How do you grip a helical surface that is greasy in one place, nearly bare of side chains in another, and edged with charge? That is the problem posed by this site on an HPt domain-containing protein from an unclassified Brevundimonas.

The target: MTDPIATLRSLFVERCRDDVRDIRRLRERSDMDGLCAIVHRLAGAAGSFGFPDISRAALIVDQHIRYDHEIPEADMERLLALLVELSTATASPPVKGPSTGIG

The starting design, a 90-residue minibinder: GPEGLTRAERFAYIYRDLLIYAGKAKALVDEARASGDDSPRGRRKLRTLEAAHGLFRRIIRAFENGRADPYLDIPFEPKSVFDFVMDVTA

Backbone model:
Amino acid sequence: MTDPIATLRSLFVERCRDDVRDIRRLRERSDMDGLCAIVHRLAGAAGSFGFPDISRAALIVDQHIRYDHEIPEADMERLLALLVELSTATASPPVKGPSTGIG
Amino acid sequence: GPEGLTRAERFAYIYRDLLIYAGKAKALVDEARASGDDSPRGRRKLRTLEAAHGLFRRIIRAFENGRADPYLDIPFEPKSVFDFVMDVTA
Repeated sequence: MTDPIATLRSLFVERCRDDVRDIRRLRERSDMDGLCAIVHRLAGAAGSFGFPDISRAALIVDQHIRYDHEIPEADMERLLALLVELSTATASPPVKGPSTGIG
Repeated sequence: GPEGLTRAERFAYIYRDLLIYAGKAKALVDEARASGDDSPRGRRKLRTLEAAHGLFRRIIRAFENGRADPYLDIPFEPKSVFDFVMDVTA
């Protein structure tokens, strides 16, 4: 009946709405550990659900946190823009499987 | 995996993890079914665990049968998917 991929992808998109809110809050509070946790999860999971642009953007931020102990503003803004776009464009799910186009 | 690995080498690493996390997901499905929790939250948890198990099994079957599957061509990370599922079903 329901495709397992579609089920999990829908939950991921739903969580991304929470992530936008949480990232904004954590940035206001300068909570680096909280930001790292969200960004790391996105880097690991987004590609698996068919959002490689989000995965790549999150990985860039994740690597800067890990190796430079900082979050470049431009990279975080790009990640946020992708999350906001996904969260507001719910009527146009990506093509099943490997991502195309965005990256 | 590093970009230096072939597609087959990356799949070998992923296949081991797929087996591990499919097993963990199956155990959680069995546990959730045995709990008898028919609440809306319990039913959502079960559906989510079943979806995770089903996804892992789909990819495992593609590996084992030599069949094409779009998920064989992406950097699929079974642990990251499993961890996401644990987070949203907590």

Every structure and binding change here is computed, not measured. Each step mutates the best binder so far, called the template.

## Step 1: Leu55 and Asp87

Would you expect Leu55 to Glu plus Asp87 to His to destabilise the complex?

Prediction: Yes, it is likely much less stable. In the template, Leu55 rests against the target's Ile5 and Leu8, and Asp87 forms a salt bridge with target Arg15. The variant cannot be placed reliably. Burying a charge or losing the bridge could be responsible.

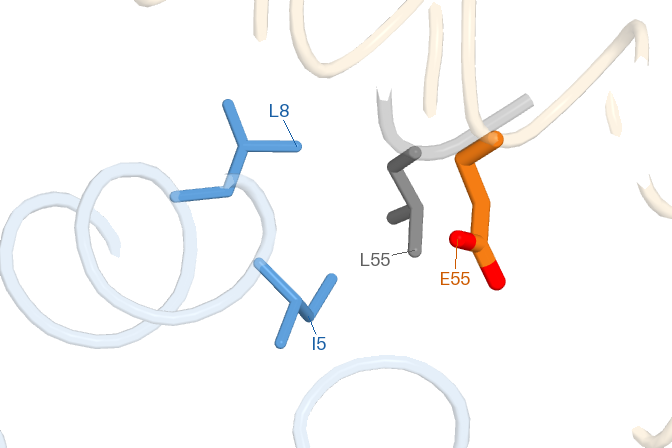
Leu55 to Glu beside target Ile5 and Leu8, with the old side chain gray, the new one orange and target residues blue. Each close-up shows one of several predicted models, with close polar atoms joined by dashes; the discussion ignores those that don't recur across predictions.

## Step 2: Arg67

Does the Arg67 to Asn variant outperform the template at binding?

Prediction: Yes, by far, and it becomes the template. Neither residue keeps hold of the target from this loop, so the effect is probably indirect. The binder shifts, bringing its Pro75 against target Ser55 and Leu59, while its Glu77 gains a hydrogen bond to target His40.

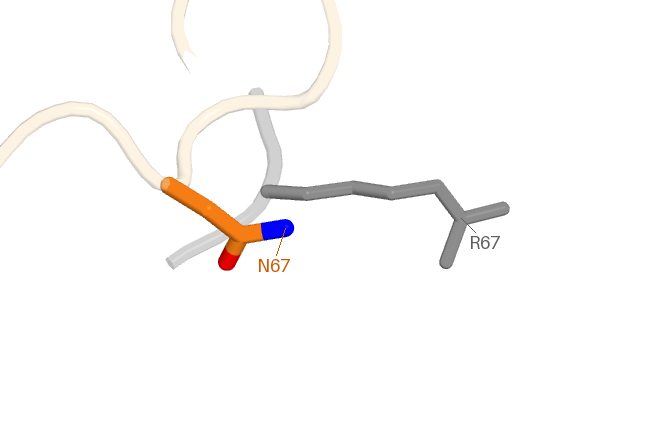
Arg67 to Asn, with the old binder overlaid on the new pose.

## Step 3: Gly1 and Phe84

Any binding benefit from Gly1 to Ala with Phe84 to Gln?

Prediction: None, the pair is a major liability. Gly1 only grazes the target, but Phe84, on helix 4, nestles among target Leu11, Phe12, Arg15, Arg41 and Phe49. No dependable pose emerges, and losing that ring is the likelier cause.

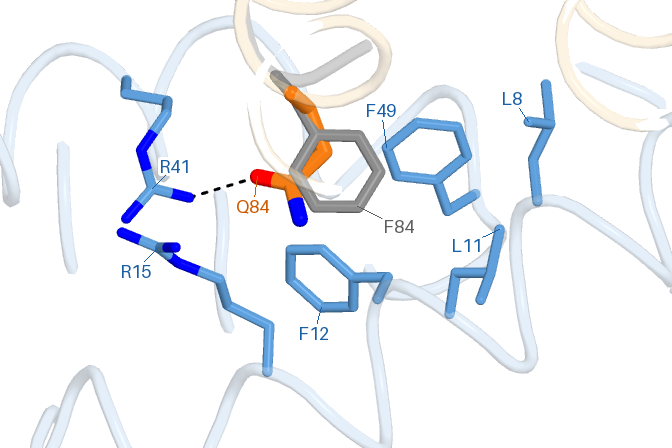
Phe84 to Gln among target Leu11, Phe12 and Phe49.

## Step 4: Phe76

Phe76 to Ile: keep or toss, binding-wise?

Prediction: Either. Binding is about the same, so the template stays. The loop residue Phe76 leans on target Ser48, whereas isoleucine just brushes that serine and target Gly44. An aromatic ring seems optional here.

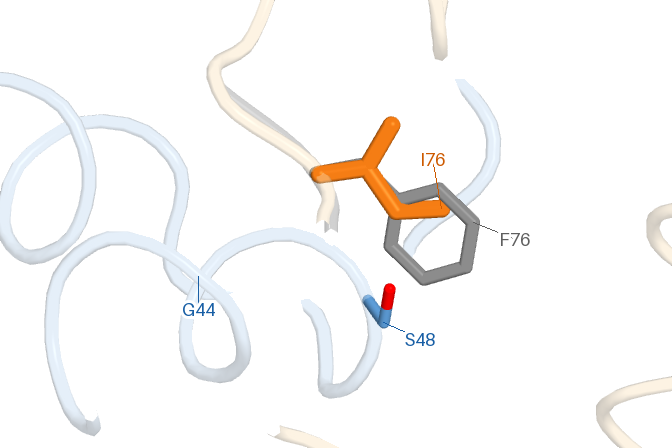
Phe76 to Ile near target Gly44 and Ser48.

## Step 5: A charge at 76

I only have budget for variants that improve binding. Does Phe76 to Glu qualify?

Prediction: It doesn't; binding drops sharply. Glutamate lets go of target Ser48 and the binder moves, pulling its Ile74 off target Gly47 and its Pro75 off target Ser55 and Leu59. The loop may need a nonpolar residue here to stay seated.

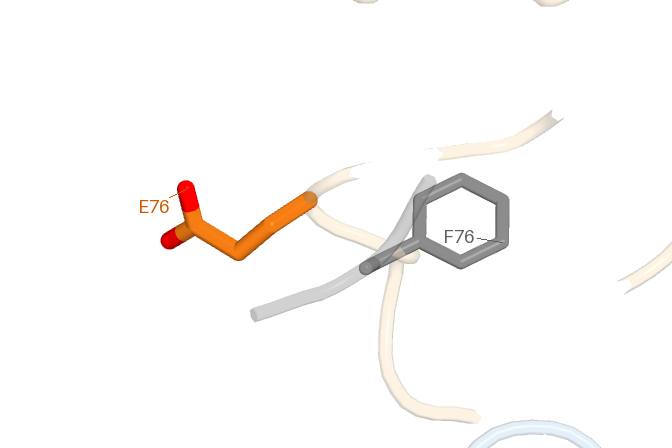
Phe76 to Glu, with the old binder overlaid on the new pose.

## Step 6: A larger ring at 76

Quick sanity check on Phe76 to Trp: gain, loss, or wash?

Prediction: A large loss. Tryptophan still meets target Ser48, and binder Pro75 gains a backbone hydrogen bond to target Ser55, but binder Val81 leaves target Phe49. Perhaps the extra bulk disturbs packing nearby.

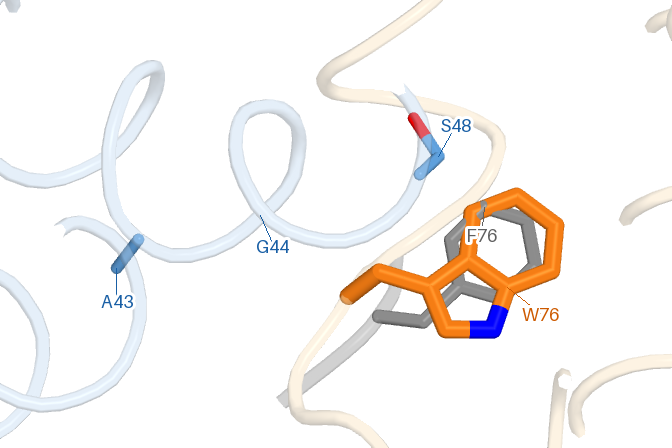
Phe76 to Trp near target Ala43, Gly44 and Ser48.

## Step 7: Leu55 and Val81

Would you expect Leu55 to Lys plus Val81 to Gly to destabilise the complex?

Prediction: Yes, severely. Leu55 lies against target Ile5, Leu8 and Phe49, and Val81 against target Ala45 and Phe49. The variant finds no convincing placement. Either adding charge or removing a side chain could spoil this oily cluster.

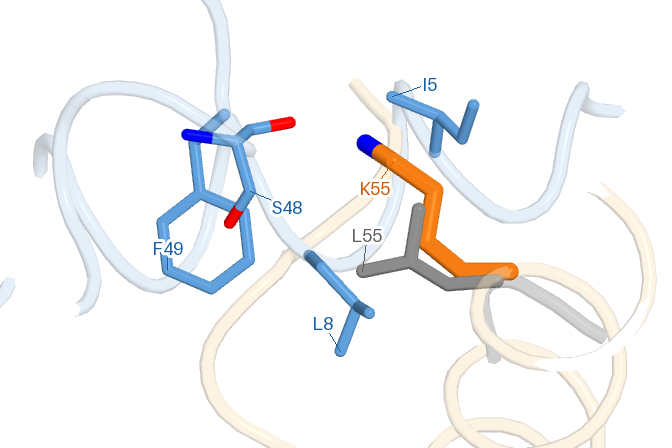
Leu55 to Lys, overlaid on the earlier pose, with target Ile5, Leu8 and Phe49.

## Step 8: Ala52

Does the Ala52 to Lys variant outperform the template?

Prediction: No, it underperforms badly. Ala52 skims target Leu8, while lysine finds no lasting partner. Helix 2 repositions and makes new contacts, but its Thr48 loses target Leu11 and its Ala51 loses target Pro4 and Thr7. A long, charged side chain probably fits poorly here.

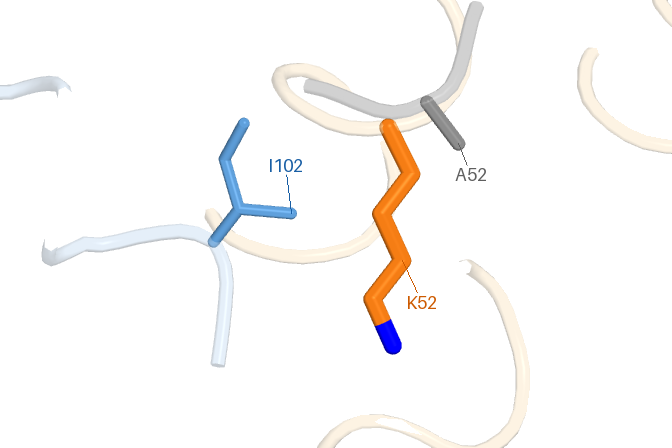
Ala52 to Lys near target Ile102, with the old binder overlaid on the new pose.

## Step 9: Pro75 and Phe84

Any binding benefit from Pro75 to Glu with Phe84 to Ala?

Prediction: None, this is a serious liability. Gone are the proline that meets target Ser55 and Leu59 and the ring that sits among target Leu11, Phe12 and Phe49. No clear pose remains, and either mutation could be to blame.

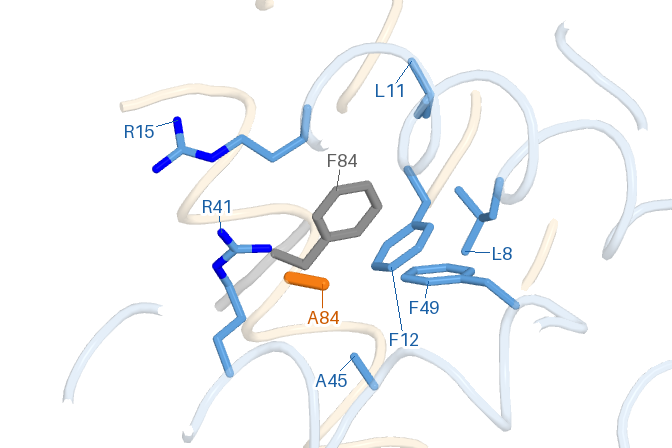
Phe84 to Ala among target Leu11, Phe12 and Phe49.

## Step 10: Phe76 and Phe84

Phe76 to Val with Phe84 to Tyr: keep or toss?

Prediction: Toss; binding worsens greatly, with no trustworthy pose. Since isoleucine is tolerated at 76, suspicion falls on tyrosine's hydroxyl entering the greasy patch around target Phe12, though neither mutation is tested alone.

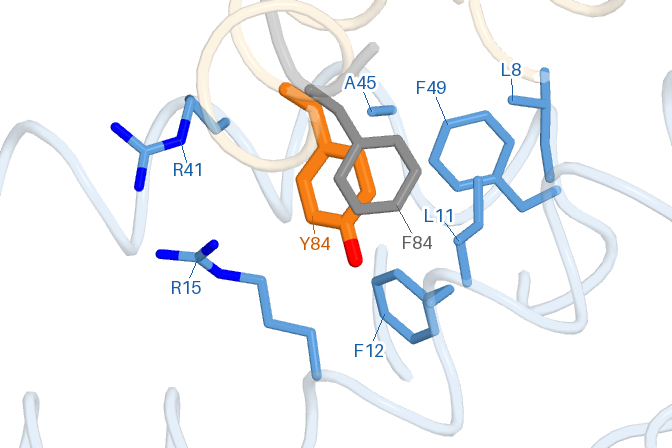
Phe84 to Tyr among target Leu11, Phe12 and Phe49.

## Step 11: An isomer at 55

On a budget reserved for better binders, does Leu55 to Ile qualify?

Prediction: It doesn't; binding falls steeply. Leucine's fit against target Ile5, Leu8 and Phe49 gives way to an uncertain pose. Isoleucine is similarly greasy but branches nearer the backbone, so shape apparently matters too.

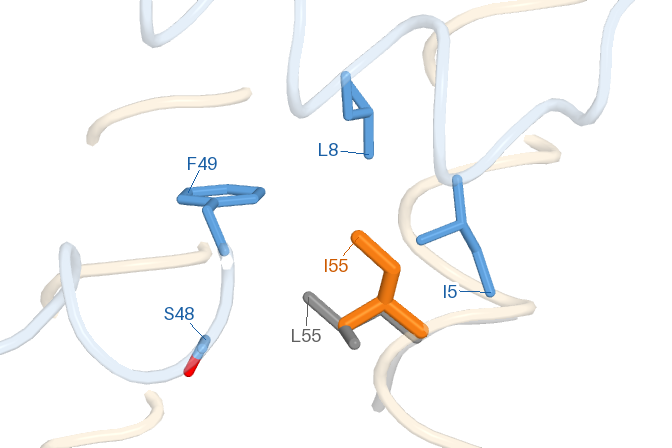
Leu55 to Ile beside target Ile5, Leu8 and Phe49.

## Step 12: Glu77

Quick check on Glu77 to Val: gain, loss, or wash?

Prediction: Loss. Glu77 hydrogen-bonds to target His40 and pairs backbone to backbone with target Gly44. Valine instead makes a backbone hydrogen bond to target Ser48, and binder Ile74 and Pro75 lose their packing as the pose shifts. Glutamate may hold the loop in register.

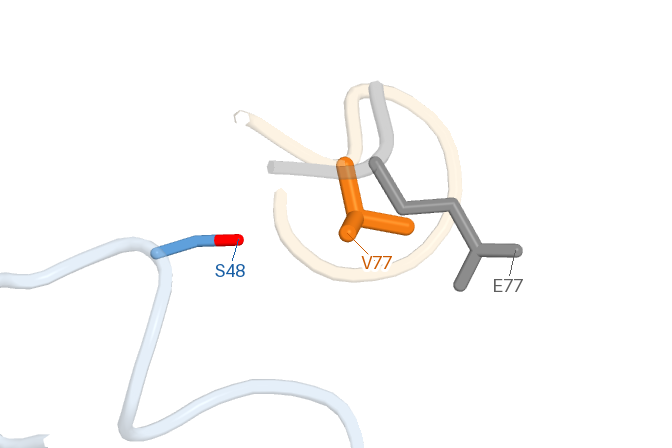
Glu77 to Val near target Ser48, with the old binder overlaid on the new pose.

## Step 13: Asp73

Would you expect Asp73 to Glu to destabilise the complex?

Prediction: No, stability likely stays the same, and so does the template. Asp73's backbone hydrogen bond to target Arg56 fades to a glancing contact, suggesting that bond is dispensable.

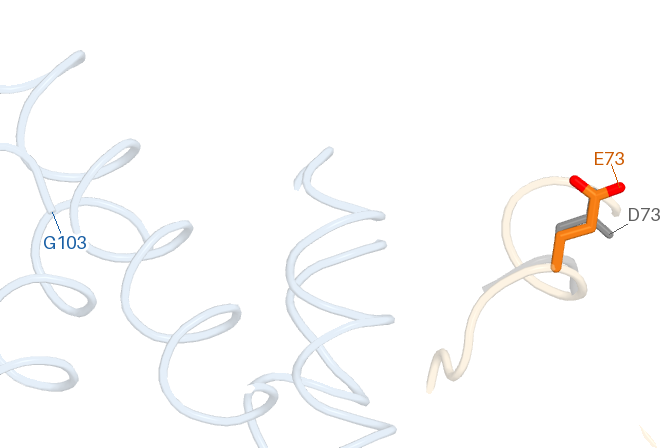
Asp73 to Glu near target Gly103.

## Step 14: Ser80

Does the Ser80 to Gly variant outperform the template?

Prediction: No, it falls far short. Ser80 fits against target Arg41, Gly44 and Ala45. Glycine hardly reaches them, and binder Val81 loses target Phe49. Glycine may both leave a gap and loosen helix 4.

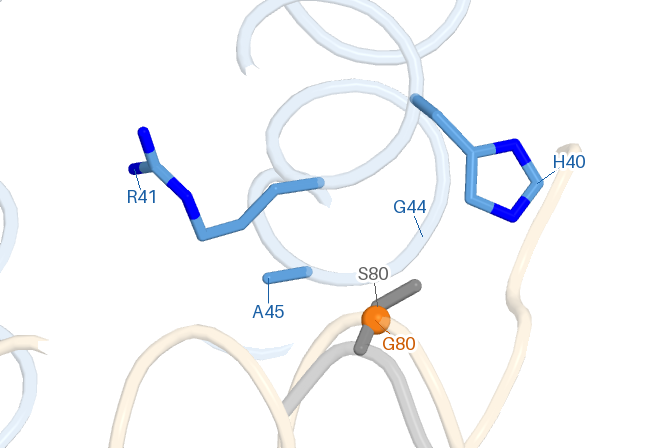
Ser80 to Gly facing target Arg41, Gly44 and Ala45.

## Step 15: Phe11 and Thr48

Any binding benefit from Phe11 to His with Thr48 to Ile?

Prediction: Yes, a benefit, and both join the template. Binder position 11 has no stable target contact before or after. Position 48 meets target Leu11 in both designs, and isoleucine plausibly suits that leucine better than polar threonine does, but the two contributions cannot be separated.

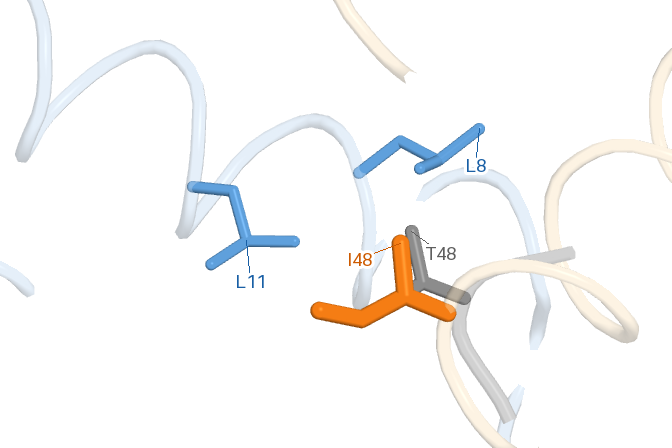
Thr48 to Ile beside target Leu8 and Leu11.

## Step 16: A ring at 55

Leu55 to Phe: keep or toss?

Prediction: Keep; binding improves, making this the template. Leucine at this point touches target Ile5 and Leu8. Phenylalanine retains both and reaches target Ser48 and Phe49, while binder Val85 settles against target Leu8. The ring appears to bridge two target helices.

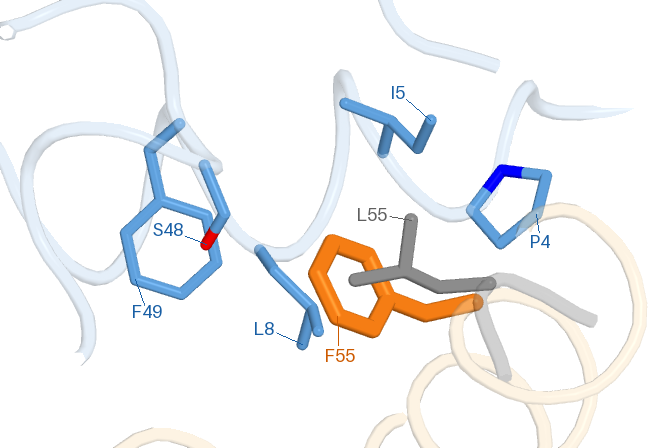
Leu55 to Phe among target Ile5, Leu8, Ser48 and Phe49.

## Step 17: Asp87

I can only pay for improved binding. Does Asp87 to Glu qualify?

Prediction: It doesn't; binding is flat. Aspartate rests on target Arg15 and forms a salt bridge with target Arg41. Glutamate bridges to both but approaches target Asp19, whose like charge may cancel the gain.

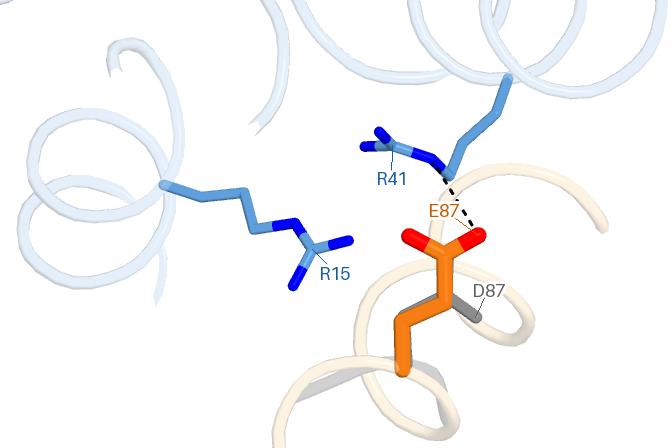
Asp87 to Glu with target Arg15 and Arg41.

## Step 18: Tyr71

Sanity check on Tyr71 to His: gain, loss, or wash?

Prediction: Loss. Tyrosine, on helix 3, lightly touches target Ile5. Histidine lies against target Ser48 instead, and binder Val85 parts from target Leu8. That lost packing may matter, though the contacts offer no firm explanation.

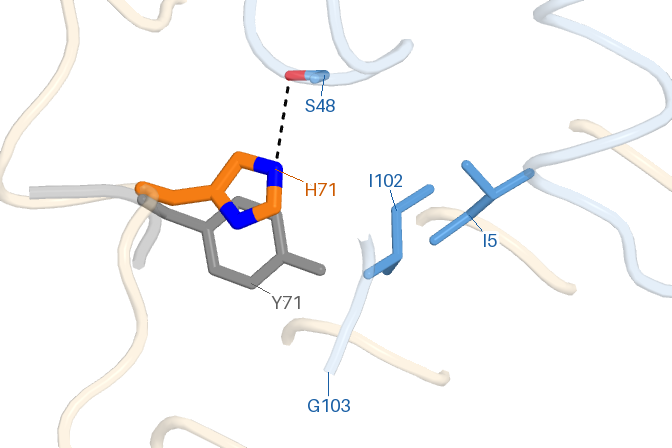
Tyr71 to His near target Ile5 and Ser48.

## Step 19: Pro75 and Asp83

Would you expect Pro75 to His plus Asp83 to Glu to destabilise the complex?

Prediction: No, stability is likely unchanged, and the template stands. Histidine keeps target Leu59 and trades target Ser55 for Ala43, while either acid at 83 merely grazes target Arg41.

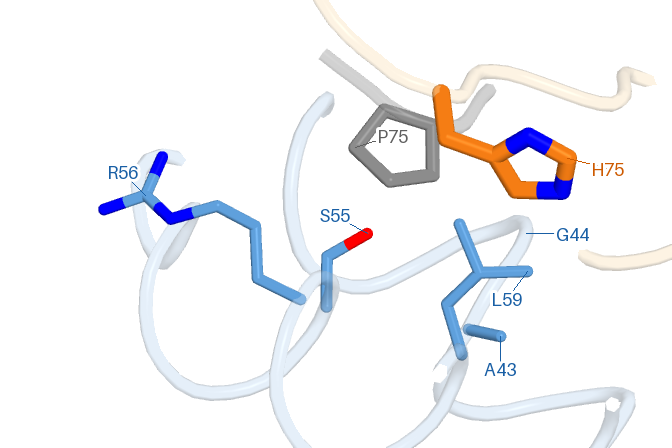
Pro75 to His near target Ala43, Ser55 and Leu59.

## What this target wants

The best design comes from step 16 and carries Phe11 to His, Thr48 to Ile, Leu55 to Phe and Arg67 to Asn. It is predicted to bind far better than the start, with a confidently modelled interface.

Its sequence: GPEGLTRAERHAYIYRDLLIYAGKAKALVDEARASGDDSPRGRRKLRILEAAHGFFRRIIRAFENGNADPYLDIPFEPKSVFDFVMDVTA

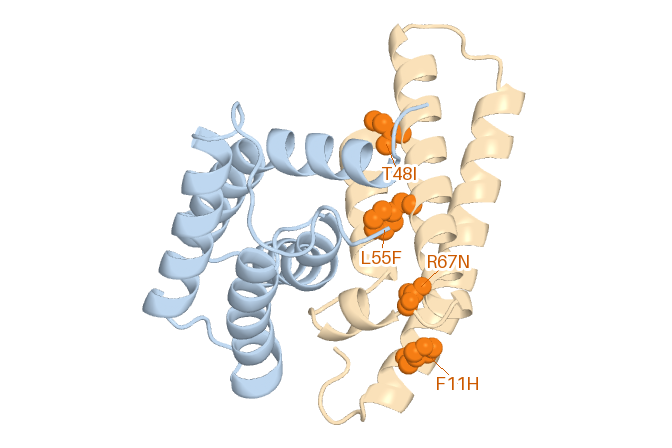
The final complex, with the target pale blue, the binder pale orange and side chains that differ from the start as orange spheres.

The predictions favor a hydrophobic core built on binder Phe55 and Phe84, flanked by Ile48, Ala51, Val81 and Val85, covering the target's Ile5, Leu8, Leu11, Phe12 and Phe49. At binder position 55, phenylalanine beats leucine, and isoleucine fares much worse. Against the target's flat Gly44 and Ala45, a small side chain at 80 does far better than none.

Around that core, they favor binder Glu77 for target His40, an acid at 87 for the target's arginines, and phenylalanine or isoleucine at 76. Binder Asn67 and Tyr71 are worth keeping despite little or no direct contact.

They argue against lysine at 52, glutamate or tryptophan at 76, and valine at 77. Charging position 55, stripping Val81 or replacing Phe84 also looks risky, although that evidence comes only from paired mutations.